Student: I want to learn what helps an antibody hold the minor tail protein from Rosebushvirus, a bacteriophage. The target's sequence is: MATTTTTTTTTTTTGWICQQPGHWTNDTGDHFASTRRVREGIIHSSEWMWRTTYDGVWLTNANTLADAKAAVALASDLEACRAKVQAELDHLVETGPDVPGAAALVANLRAALNGDDATLRSHAVHL
The starting antibody, with heavy chain (H:) and light chain (L:) each numbered straight through, is: VH: EVQLVESGGGLVQPGGSLRLSCAASGFTYSDPFMHWVRQSPGKGLEWVARINLTSGRTRYADSVKGRFTISADTSKNTAYLQMNSLRAEDTAIYYCSRFGYDFGVYLAYWGQGTLVTVSS VL: DIQMTQSPILLSASVGDRVTITCRASQDIIEQLAWYQQRTNGSPRLLIYSASNLASGVPSRFSGSRSGTDFTLTISSLQPEDEADYYCQQNLGYLLTFGAGTKVEIK

Predicted starting complex, target first:
């Protein structure tokens, strides 16, 4: 935990507030992007990613703050999220029926379409 | 030092009401979410509700919708869980919990819990 | 909704043993899974977040891994203080769902 003696500085870019270096939120804290170290499997990355949330639920780990903001913008348009996931499902059904992994991907996309909005958002952002 | 302290548990009859409190202290960042999670022998750990302390927005598990209300007094850093129309299956230890800033959206801070017993 | 199937329900092992607990998600949750430890009369304690990252203060004998929708918590050399209940929990959706738990006993 960092020692916090800093004056809170509000810096706004397109509805985002910088609460401290490496941590950006909207005005209610529902959505945030914070730099965090990313760890994958047996290979450690020392690169920092923007851990991005929407409405208190994980959305994505973005490479840049701009990508985090774009992910949140997509997440806020639930119709767009649904359309994007449906389009990928339709594509896989049409073009990939015989590949061993295709059935699992189709099942995952169908589950996302039938899941809650947070699940749908995160899948849409990752397509 | 981060602390979460639950209070208000007790014995109540079916159909009765009870109000739980969760007082938070020692947090240096405003993670605005506060959660209630309960634990019973029959169902284990079960998320119950959350509130955004800044906006007042709430979410509930289906099992408690319409019966439980989460609220907050931000001047006291305290969240409340008003439990109405209590049933035997609501018997549990109720924990309040918060995300850890370093861990994103994972419940890193837990109180000691307060026992609610719903029995005739 | 996302169901988390945890196994085994009960595991008895000796001090020094390698212990493995498995949690299976009913759908793809990416790496959005946490592991918790709860000792007798204690509150849950976050052990692992994002499937494989150790929380602060957690001994290095604990590790987590993911293969598709199968997640594993491993204790490389069981210690007496590791006797506890262990829970997985997914956080991809609004509804945070927990596995049923695994009781680890020292024989």
């Amino acid at each position: 935990m960092a020692t916090t003696t800093t004056t809170t500085t509000t810096t706004t870019t397109t509805g985002w507030i910088c609460q401290q270096p490496g941590h950006w939120t909207n005005d209610t804290g529902d959505h945030f992007a914070s730099t965090r170290r990313v760890r994958e499997g047996i290979i450690h990355s020392s690169e920092w990613m923007w851990r991005t949330t929407y409405d208190g639920v994980w959305l994505t780990n973005a490479n840049t703050l701009a990508d985090a903001k774009a992910a949140v913008a997509l997440a806020s348009d639930l119709e767009a999220c649904r359309a994007k996931v449906q389009a990928e499902l339709d594509h896989l059904v049409e073009t990939g029926p015989d590949v061993p992994g295709a059935a699992a991907l189709v099942a995952n996309l169908r589950a996302a379409l039938n899941g809650d909005d947070a699940t749908l958002r995160s899948h849409a952002v990752h397509l | 030092e981060v602390q979460l302290v639950e209070s208000g548990g007790g014995l109540v009859q079916p159909g009765g009401s009870l109000r739980l409190s969760c007082a938070a202290s020692g947090f240096t960042y405003s993670d605005p979410f506060m959660h209630w999670v309960r634990q019973s022998p029959g169902k284990g750990l079960e998320w119950v509700a959350r509130i955004n302390l800044t906006s007042g927005r709430t979410r509930y598990a289906d099992s408690v919708k319409g019966r439980f209300t989460i609220s907050a007094d931000t001047s006291k850093n305290t969240a409340y869980l008003q439990m109405n129309s209590l049933r035997a299956e609501d018997t549990a230890i109720y924990y309040c919990s918060r995300f850890g800033y370093d861990f994103g959206v994972y419940l890193a801070y837990w109180g000691q819990g307060t026992l609610v017993t719903v029995s005739s | 909704d996302i169901q988390m199937t945890q196994s085994p329900i009960l595991l008895s092992a000796s001090v020094g043993d390698r212990v493995t607990i498995t949690c299976r998600a009913s759908q793809d949750i990416i790496e959005q899974l946490a592991w918790y430890q709860q000792r007798t009369n204690g509150s849950p304690r976050l052990l692992i977040y994002s499937a494989s990252n150790l929380a602060s203060g957690v001994p290095s004998r604990f590790s987590g891994s993911r293969s598709g929708t199968d997640f594993t918590l491993t204790i490389s050399s069981l210690q007496p203080e590791d006797e506890a209940d262990y829970y997985c929990q997914q956080n991809l959706g609004y509804l945070l769902t927990f596995g049923a738990g695994t009781k680890v006993e020292i024989k």
How does it sit?

Tutor: Keep in mind that every structure and every binding result we discuss is a computer prediction; none has been measured. In the starting pose, the heavy chain covers the target's loops around Asp30 and Asp55. H:Arg50, H:Arg57 and H:Arg59 form salt bridges there, and H:Phe33 rests on Asp30 and Gly56. H:Val105 sits against Phe32, Thr53 and Trp58. The light chain leans on Trp58 and a nearby helix, with L:Tyr94 reaching Asp55, Val57, Ala118 and Arg121. This is our first template.

Student: Take two light-chain replacements, L:Gln27 to Asp and L:Gln32 to Tyr, both in CDR1. Gln27 lies against the target's Ala111, and Gln32 against its Trp58. Does the pair improve predicted binding, or is it a liability?

Tutor: It's a liability, and a large one by prediction, so the template stays. The variant has no reliably placed pose, so the contacts can't tell us why or which replacement is to blame.

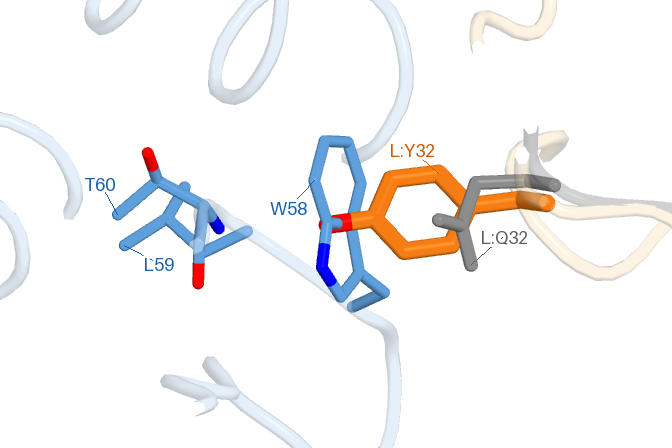
L:Gln32 to Tyr, old side chain gray and new one orange, laid onto the earlier pose beside the target's Trp58, Leu59 and Thr60 in blue. The close-ups each come from a single predicted structure, whose polar contacts are dashed; the description keeps to bonds found in a majority of the models.

Student: Now L:Tyr49 to Gly, in the framework, with L:Leu92 to Asn, in CDR3. Tyr49 just grazes the target's Arg51, while Leu92 sits on Trp58. If both were made, would predicted binding suffer?

Tutor: Yes, it would suffer badly, and the template is unchanged. Again the interface is not modelled with confidence. Asn is more polar than Leu, which may suit Trp58 less well, but the loss of Tyr49 could matter too.

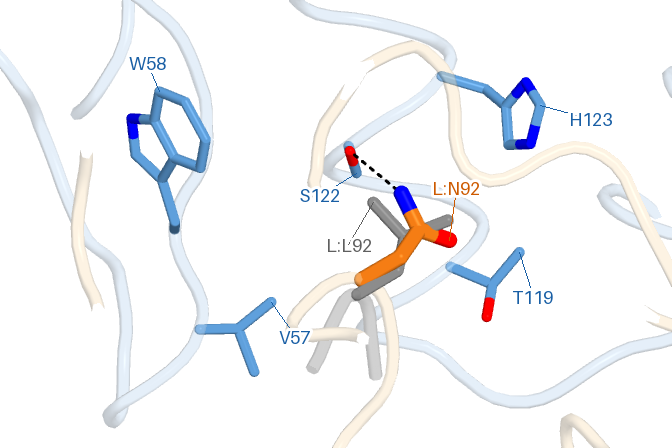
L:Leu92 to Asn, with the target's Val57, Trp58, Thr119, Ser122 and His123.

Student: What about H:Pro32 to Ser, in CDR1, and L:Asp28 to Thr, in CDR1? The proline touches the target's Gly29, and the aspartate touches Asn108 on a helix. Does this pair reduce the predicted affinity?

Tutor: Yes, affinity seems to decrease greatly, so neither replacement is kept. No trustworthy set of new contacts emerges, and the old ones don't explain so large a drop.

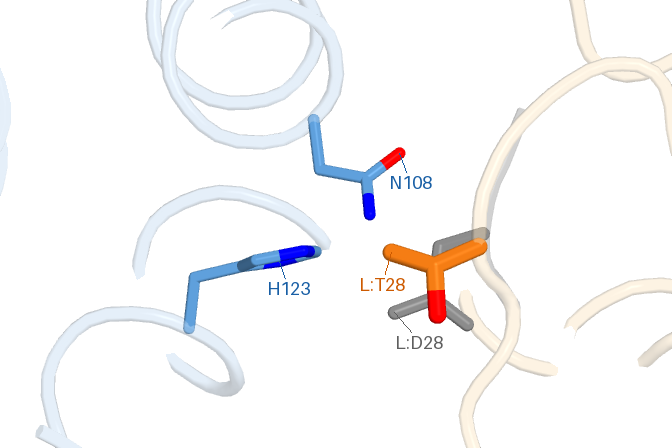
L:Asp28 to Thr, with the target's Asn108 and His123.

Student: Next, H:Phe33 to Thr and L:Ile30 to Glu, both in CDR1 loops. Phe33 covers the target's Asp30 and Gly56, and Ile30 lies on Trp58. Improvement or liability?

Tutor: A liability, with predicted binding far worse than the template's, which we keep. The pose is too uncertain to read. Both replacements give up hydrophobic surface, and Glu also brings a charge towards Trp58; that is a likely reason, though the two effects can't be separated.

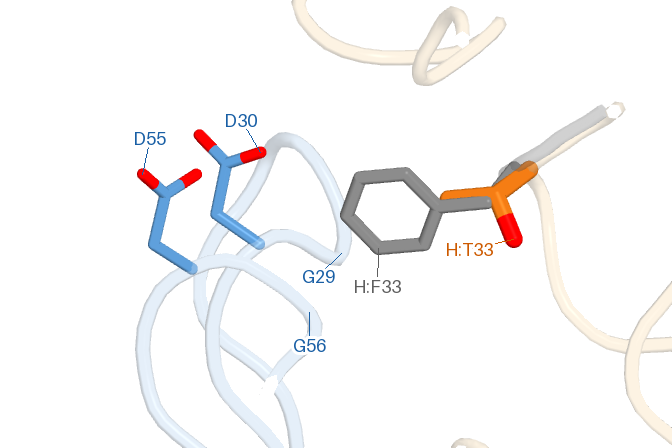
H:Phe33 to Thr, laid onto the earlier pose, with the target's Gly29, Asp30, Asp55 and Gly56.

Student: Consider H:Arg50 to Gly and H:Arg59 to Ser, in CDR2. Both arginines form salt bridges with the target's Asp55, and Arg50 also hydrogen-bonds to that residue's backbone. Would predicted binding suffer?

Tutor: Yes, severely, and the template stands. The variant's placement can't be trusted in detail, but the probable reason is charge: Asp55 is negative, and two positive partners vanish together. Which arginine matters more remains open.

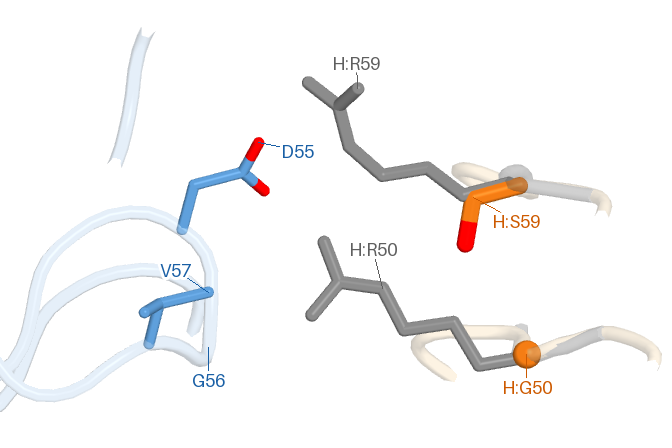
H:Arg50 to Gly and H:Arg59 to Ser, laid onto the earlier pose, with the target's Asp55, Gly56 and Val57.

Student: Then H:Phe103 to Trp and L:Gly93 to Tyr, both in CDR3 loops. Phe103 brushes the target's Arg51; Gly93 lies lightly by Val57, Asp116, Ala118 and Thr119. Does the pair reduce predicted affinity?

Tutor: Yes, affinity seems to fall sharply, and the template is retained. No dependable pose results. Both new side chains are bulkier, so crowding is a reasonable guess, especially where glycine had no side chain at all.

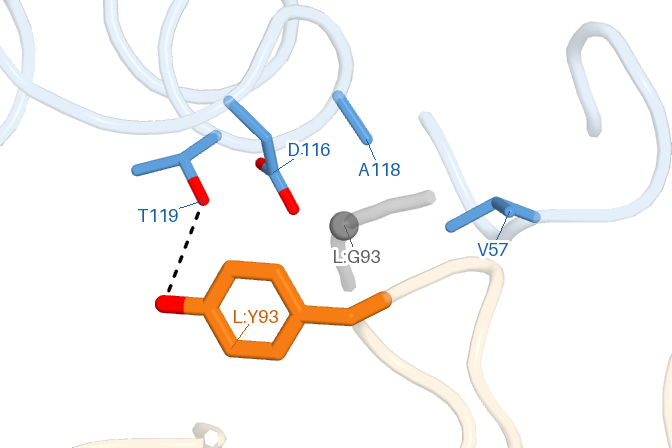
L:Gly93 to Tyr, with the target's Val57, Asp116, Ala118 and Thr119.

Student: Back to H:Phe33, this time to Tyr, along with L:Leu96 to Arg in CDR3. Phe33 still covers Asp30 and Gly56; Leu96 has no lasting target contact. Improvement or liability?

Tutor: It improves predicted binding, so both replacements join the template. H:Tyr33 stays against Gly56, and its side chain and that of L:Arg96 each hydrogen-bond to Gly56's backbone. Those polar contacts may help, even though H:Arg57 loses its salt bridge with Asp55 and H:Tyr101 leaves His23. The pair can't be split.

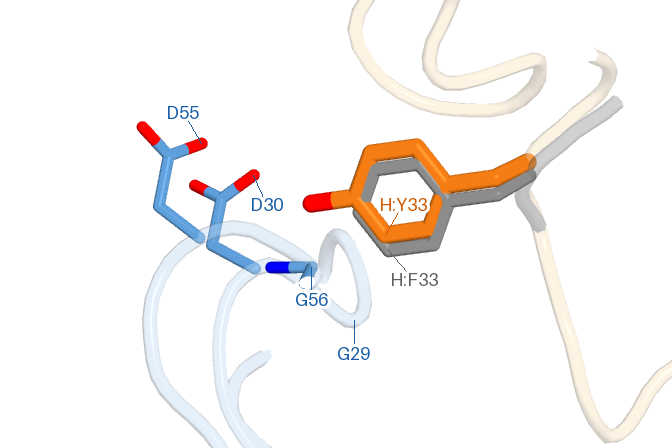
H:Phe33 to Tyr, with the target's Gly29, Asp30, Asp55 and Gly56.

Student: On that template, try L:Ile30 to Phe, in CDR1, and L:Asn53 to Asp, in CDR2. Ile30 touches the target's Trp58; Asn53 lies on Arg39 and hydrogen-bonds to its backbone. Would predicted binding suffer?

Tutor: No, it would actually improve, and both are carried forward. L:Phe30 now spans Trp58, Ser122, His123 and His126, while L:Asp53 keeps no steady contact. H:Arg57 regains its salt bridge with Asp55. The larger aromatic surface of Phe is a plausible contributor, but the replacements were not tested apart.

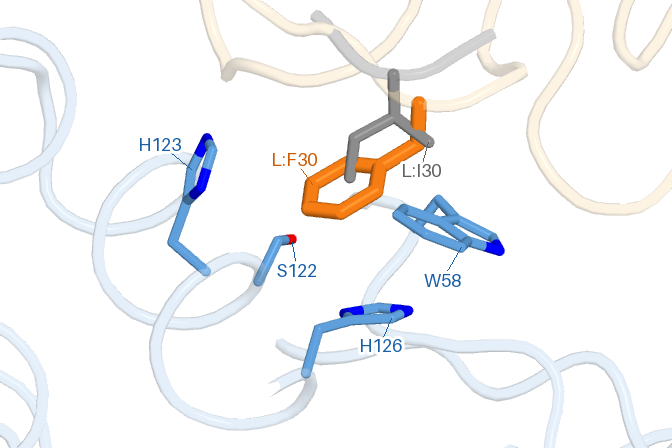
L:Ile30 to Phe, with the target's Trp58, Ser122, His123 and His126.

Student: Now H:Phe103 to Asp and L:Leu95 to Ser, both in CDR3 loops. Phe103 only skims the target's Arg51, and Leu95 only skims Asp116. Does this reduce predicted affinity?

Tutor: No, affinity seems to increase, and the template takes both. The new residues still meet those neighbours only lightly. Elsewhere, H:Pro32 and H:Tyr33 settle against Phe32, while H:Asn52 loses its hydrogen bond to Asp30. Perhaps a bulky hydrophobic side chain was simply not needed at H:103, but the contacts don't settle it.

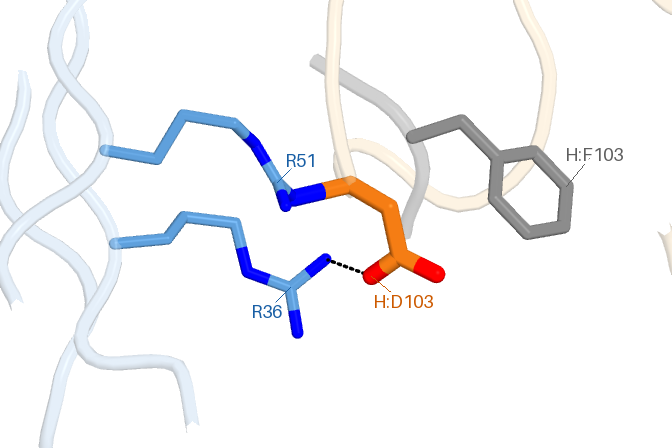
H:Phe103 to Asp, with the target's Arg36 and Arg51.

Student: How about H:Ser30 to Ala, in CDR1, and H:Gly104 to Tyr, in CDR3? Ser30 is marginal to the target's His23, and Gly104 to Arg51. Improvement or liability?

Tutor: Neither; the prediction is neutral, so the template stays as it is. H:Tyr104 gains a resting place on Arg36, but H:Val105 loses contact with Gly56. Those changes may offset each other.

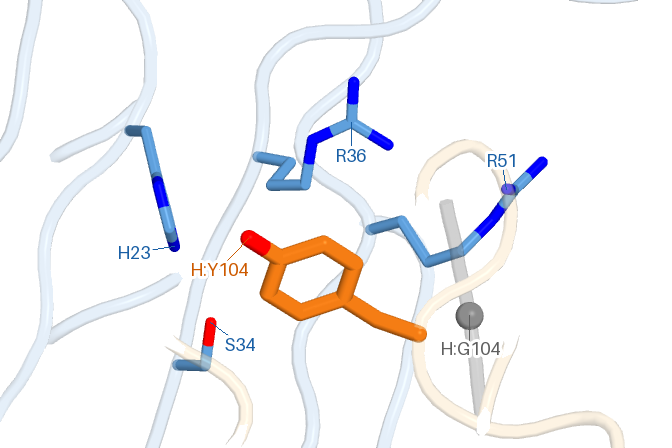
H:Gly104 to Tyr, with the target's His23, Ser34, Arg36 and Arg51.

Student: And H:Tyr33 to Lys with L:Ser95 to Arg? Tyr33 touches the target's Phe32, Asp55 and Gly56 and hydrogen-bonds to Gly56's backbone. Ser95 is at the edge of Asp116. Would predicted binding suffer?

Tutor: Yes, it would be worse, and neither is adopted. The antibody resettles: H:Lys33 keeps Gly56 but hydrogen-bonds to Gly29's backbone instead, and H:Asp102 loses its backbone hydrogen bond to Arg51. Trading an aromatic ring for a charged chain may cost useful surface, though L:Arg95 could share the blame.

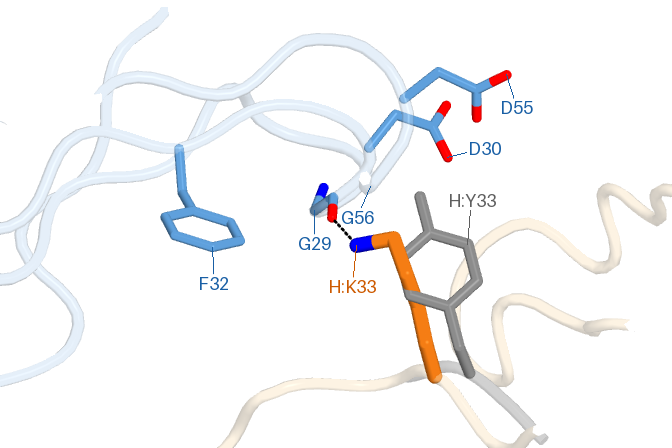
H:Tyr33 to Lys, with the target's Gly29, Asp30, Phe32, Asp55 and Gly56.

Student: Next, H:Phe99 to Tyr and L:Arg96 to Lys, both in CDR3 loops. Phe99 lies on the target's Gly56, and Arg96 hydrogen-bonds to that glycine's backbone. Does the pair reduce predicted affinity?

Tutor: No, affinity seems steady, and the template is not updated. L:Lys96 loses the hydrogen bond, but H:Tyr99 makes one to the same backbone. One polar contact may be standing in for the other.

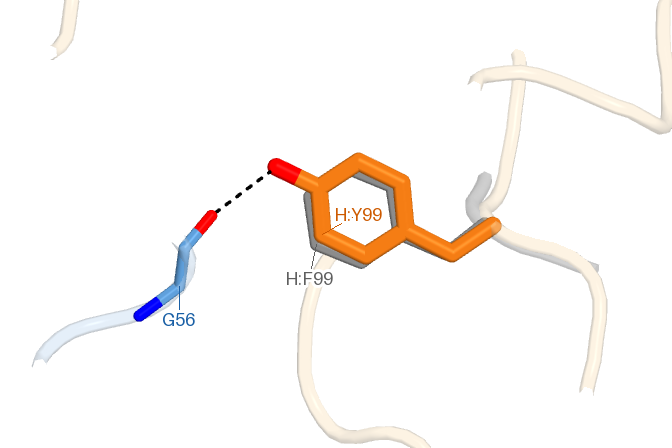
H:Phe99 to Tyr, with the target's Gly56.

Student: Take H:Thr54 to Ile, in CDR2, and H:Asp103 to Pro, in CDR3. Thr54 is barely within reach of the target's Asp27, and Asp103 of Arg51. Improvement or liability?

Tutor: Neither; predicted binding is about the same, and the template remains. H:Ile54 has no steady contact, H:Pro103 still grazes Arg51, and H:Val105 loses Gly56 and Val57. The negative charge at H:103 therefore doesn't look essential.

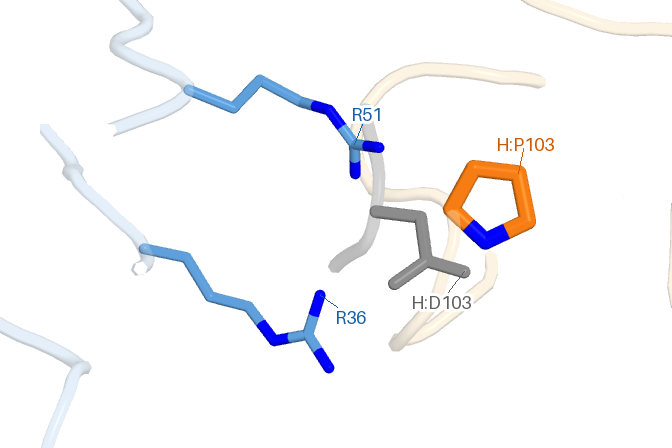
H:Asp103 to Pro, with the target's Arg36 and Arg51.

Student: What if H:Tyr33 becomes Met and L:Asp28 becomes Ala? Tyr33 has the contacts we just described, and Asp28 lies on the target's Asn108 and His123, with backbone hydrogen bonds to both. Would predicted binding suffer?

Tutor: No, it would hold steady, so the template is kept. H:Met33 retains only Gly56. L:Ala28 keeps Asn108, including the backbone hydrogen bond, but loses His123. Met is still hydrophobic, which may be why it is tolerated.

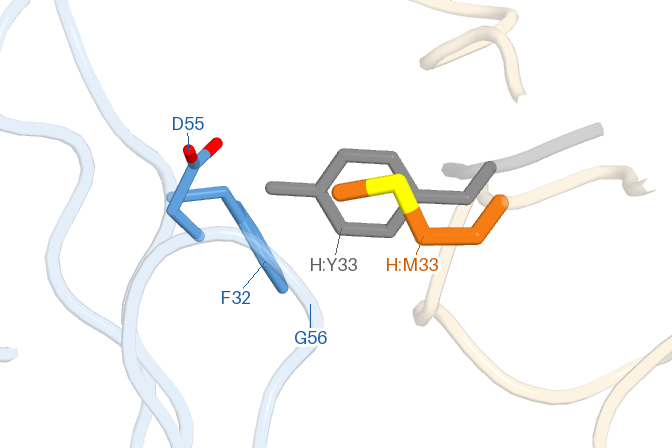
H:Tyr33 to Met, with the target's Phe32, Asp55 and Gly56.

Student: Then H:Asn52 to Tyr, in CDR2, and L:Glu31 to Asp, in CDR1. Asn52 is marginal to the target's Phe32, and Glu31 to Trp58 and Asn61. Does this reduce predicted affinity?

Tutor: No, affinity seems unchanged, and so is the template. H:Tyr52 rests on Phe32 and hydrogen-bonds to Asp27, while L:Asp31 stays peripheral, near Gly41 and Trp58. The contacts don't show why the added ones bring no predicted gain.

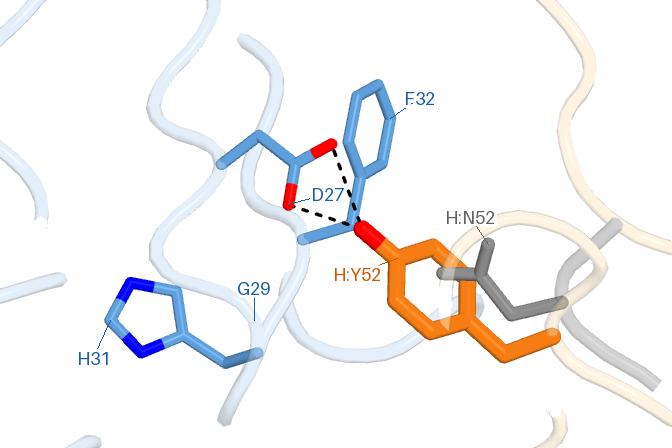
H:Asn52 to Tyr, with the target's Asp27, Gly29, His31 and Phe32.

Student: And H:Ser30 to Gln with H:Gly104 to Asn? Their contacts with the target's His23 and Arg51 are slight. Improvement or liability?

Tutor: Neither; it's predicted to be neutral, and the template stands. H:Gln30 finds no steady partner, and H:Asn104 still only grazes Arg51. L:Asp53 gains Gly41 and Ile42, while H:Tyr33 loses Phe32. Both replaced positions sit at the margin, which may be why little changes.

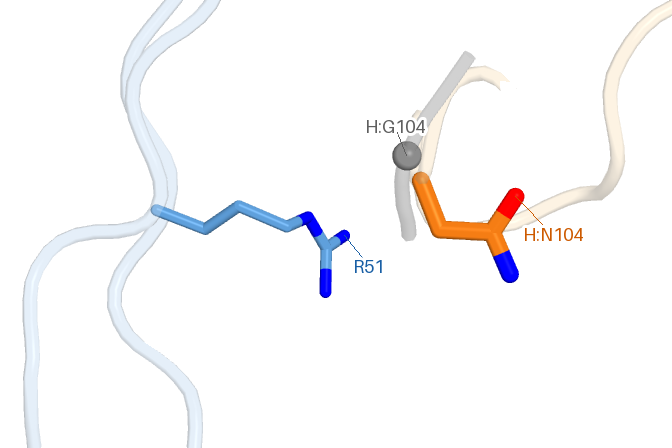
H:Gly104 to Asn, with the target's Arg51.

Student: So which design is best overall?

Tutor: The template carrying H:Phe33 to Tyr, H:Phe103 to Asp, L:Ile30 to Phe, L:Asn53 to Asp, L:Leu95 to Ser and L:Leu96 to Arg. It is predicted to bind far better than the starting design, and its modelled interface is confident. Its sequence is: VH: EVQLVESGGGLVQPGGSLRLSCAASGFTYSDPYMHWVRQSPGKGLEWVARINLTSGRTRYADSVKGRFTISADTSKNTAYLQMNSLRAEDTAIYYCSRFGYDDGVYLAYWGQGTLVTVSS VL: DIQMTQSPILLSASVGDRVTITCRASQDIFEQLAWYQQRTNGSPRLLIYSASDLASGVPSRFSGSRSGTDFTLTISSLQPEDEADYYCQQNLGYSRTFGAGTKVEIK

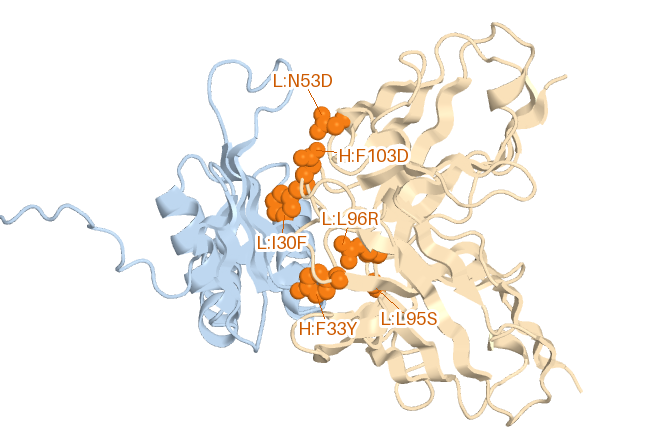
The whole final complex, target pale blue and binder pale orange, with the side chains that differ from the start as orange spheres.

Student: What does this target want from a binder, then?

Tutor: The predictions favor a hydrophobic side chain at H:33, over Phe32 and Gly56. Tyr serves well and Met is tolerated, while Thr and Lys appear only in losing pairs. At L:30, they favor a broad aromatic such as Phe against Trp58, His123 and His126, and Glu looks risky. L:Leu92 also supplies hydrophobic contact to Trp58, and its one replacement, Asn, came in a poor pair.

Keep positive charge near Asp55: losing H:Arg50 and H:Arg59 together is predicted to be very costly, though their separate roles are unknown. At L:96, Arg can reach Gly56's backbone, and Lys is tolerated alongside H:Tyr99. H:Val105 and L:Tyr94 touch much of the site but were never varied, so keeping them is simply prudent.

Avoid bulk at L:Gly93, and probably at H:103, where Asp and Pro both do well; the evidence against Tyr and Trp there comes from a single pair. H:30, H:52, H:54 and H:104 look permissive, so they are weaker places to seek gains. Since the replacements always came in pairs, treat each lesson as a lead to test one change at a time.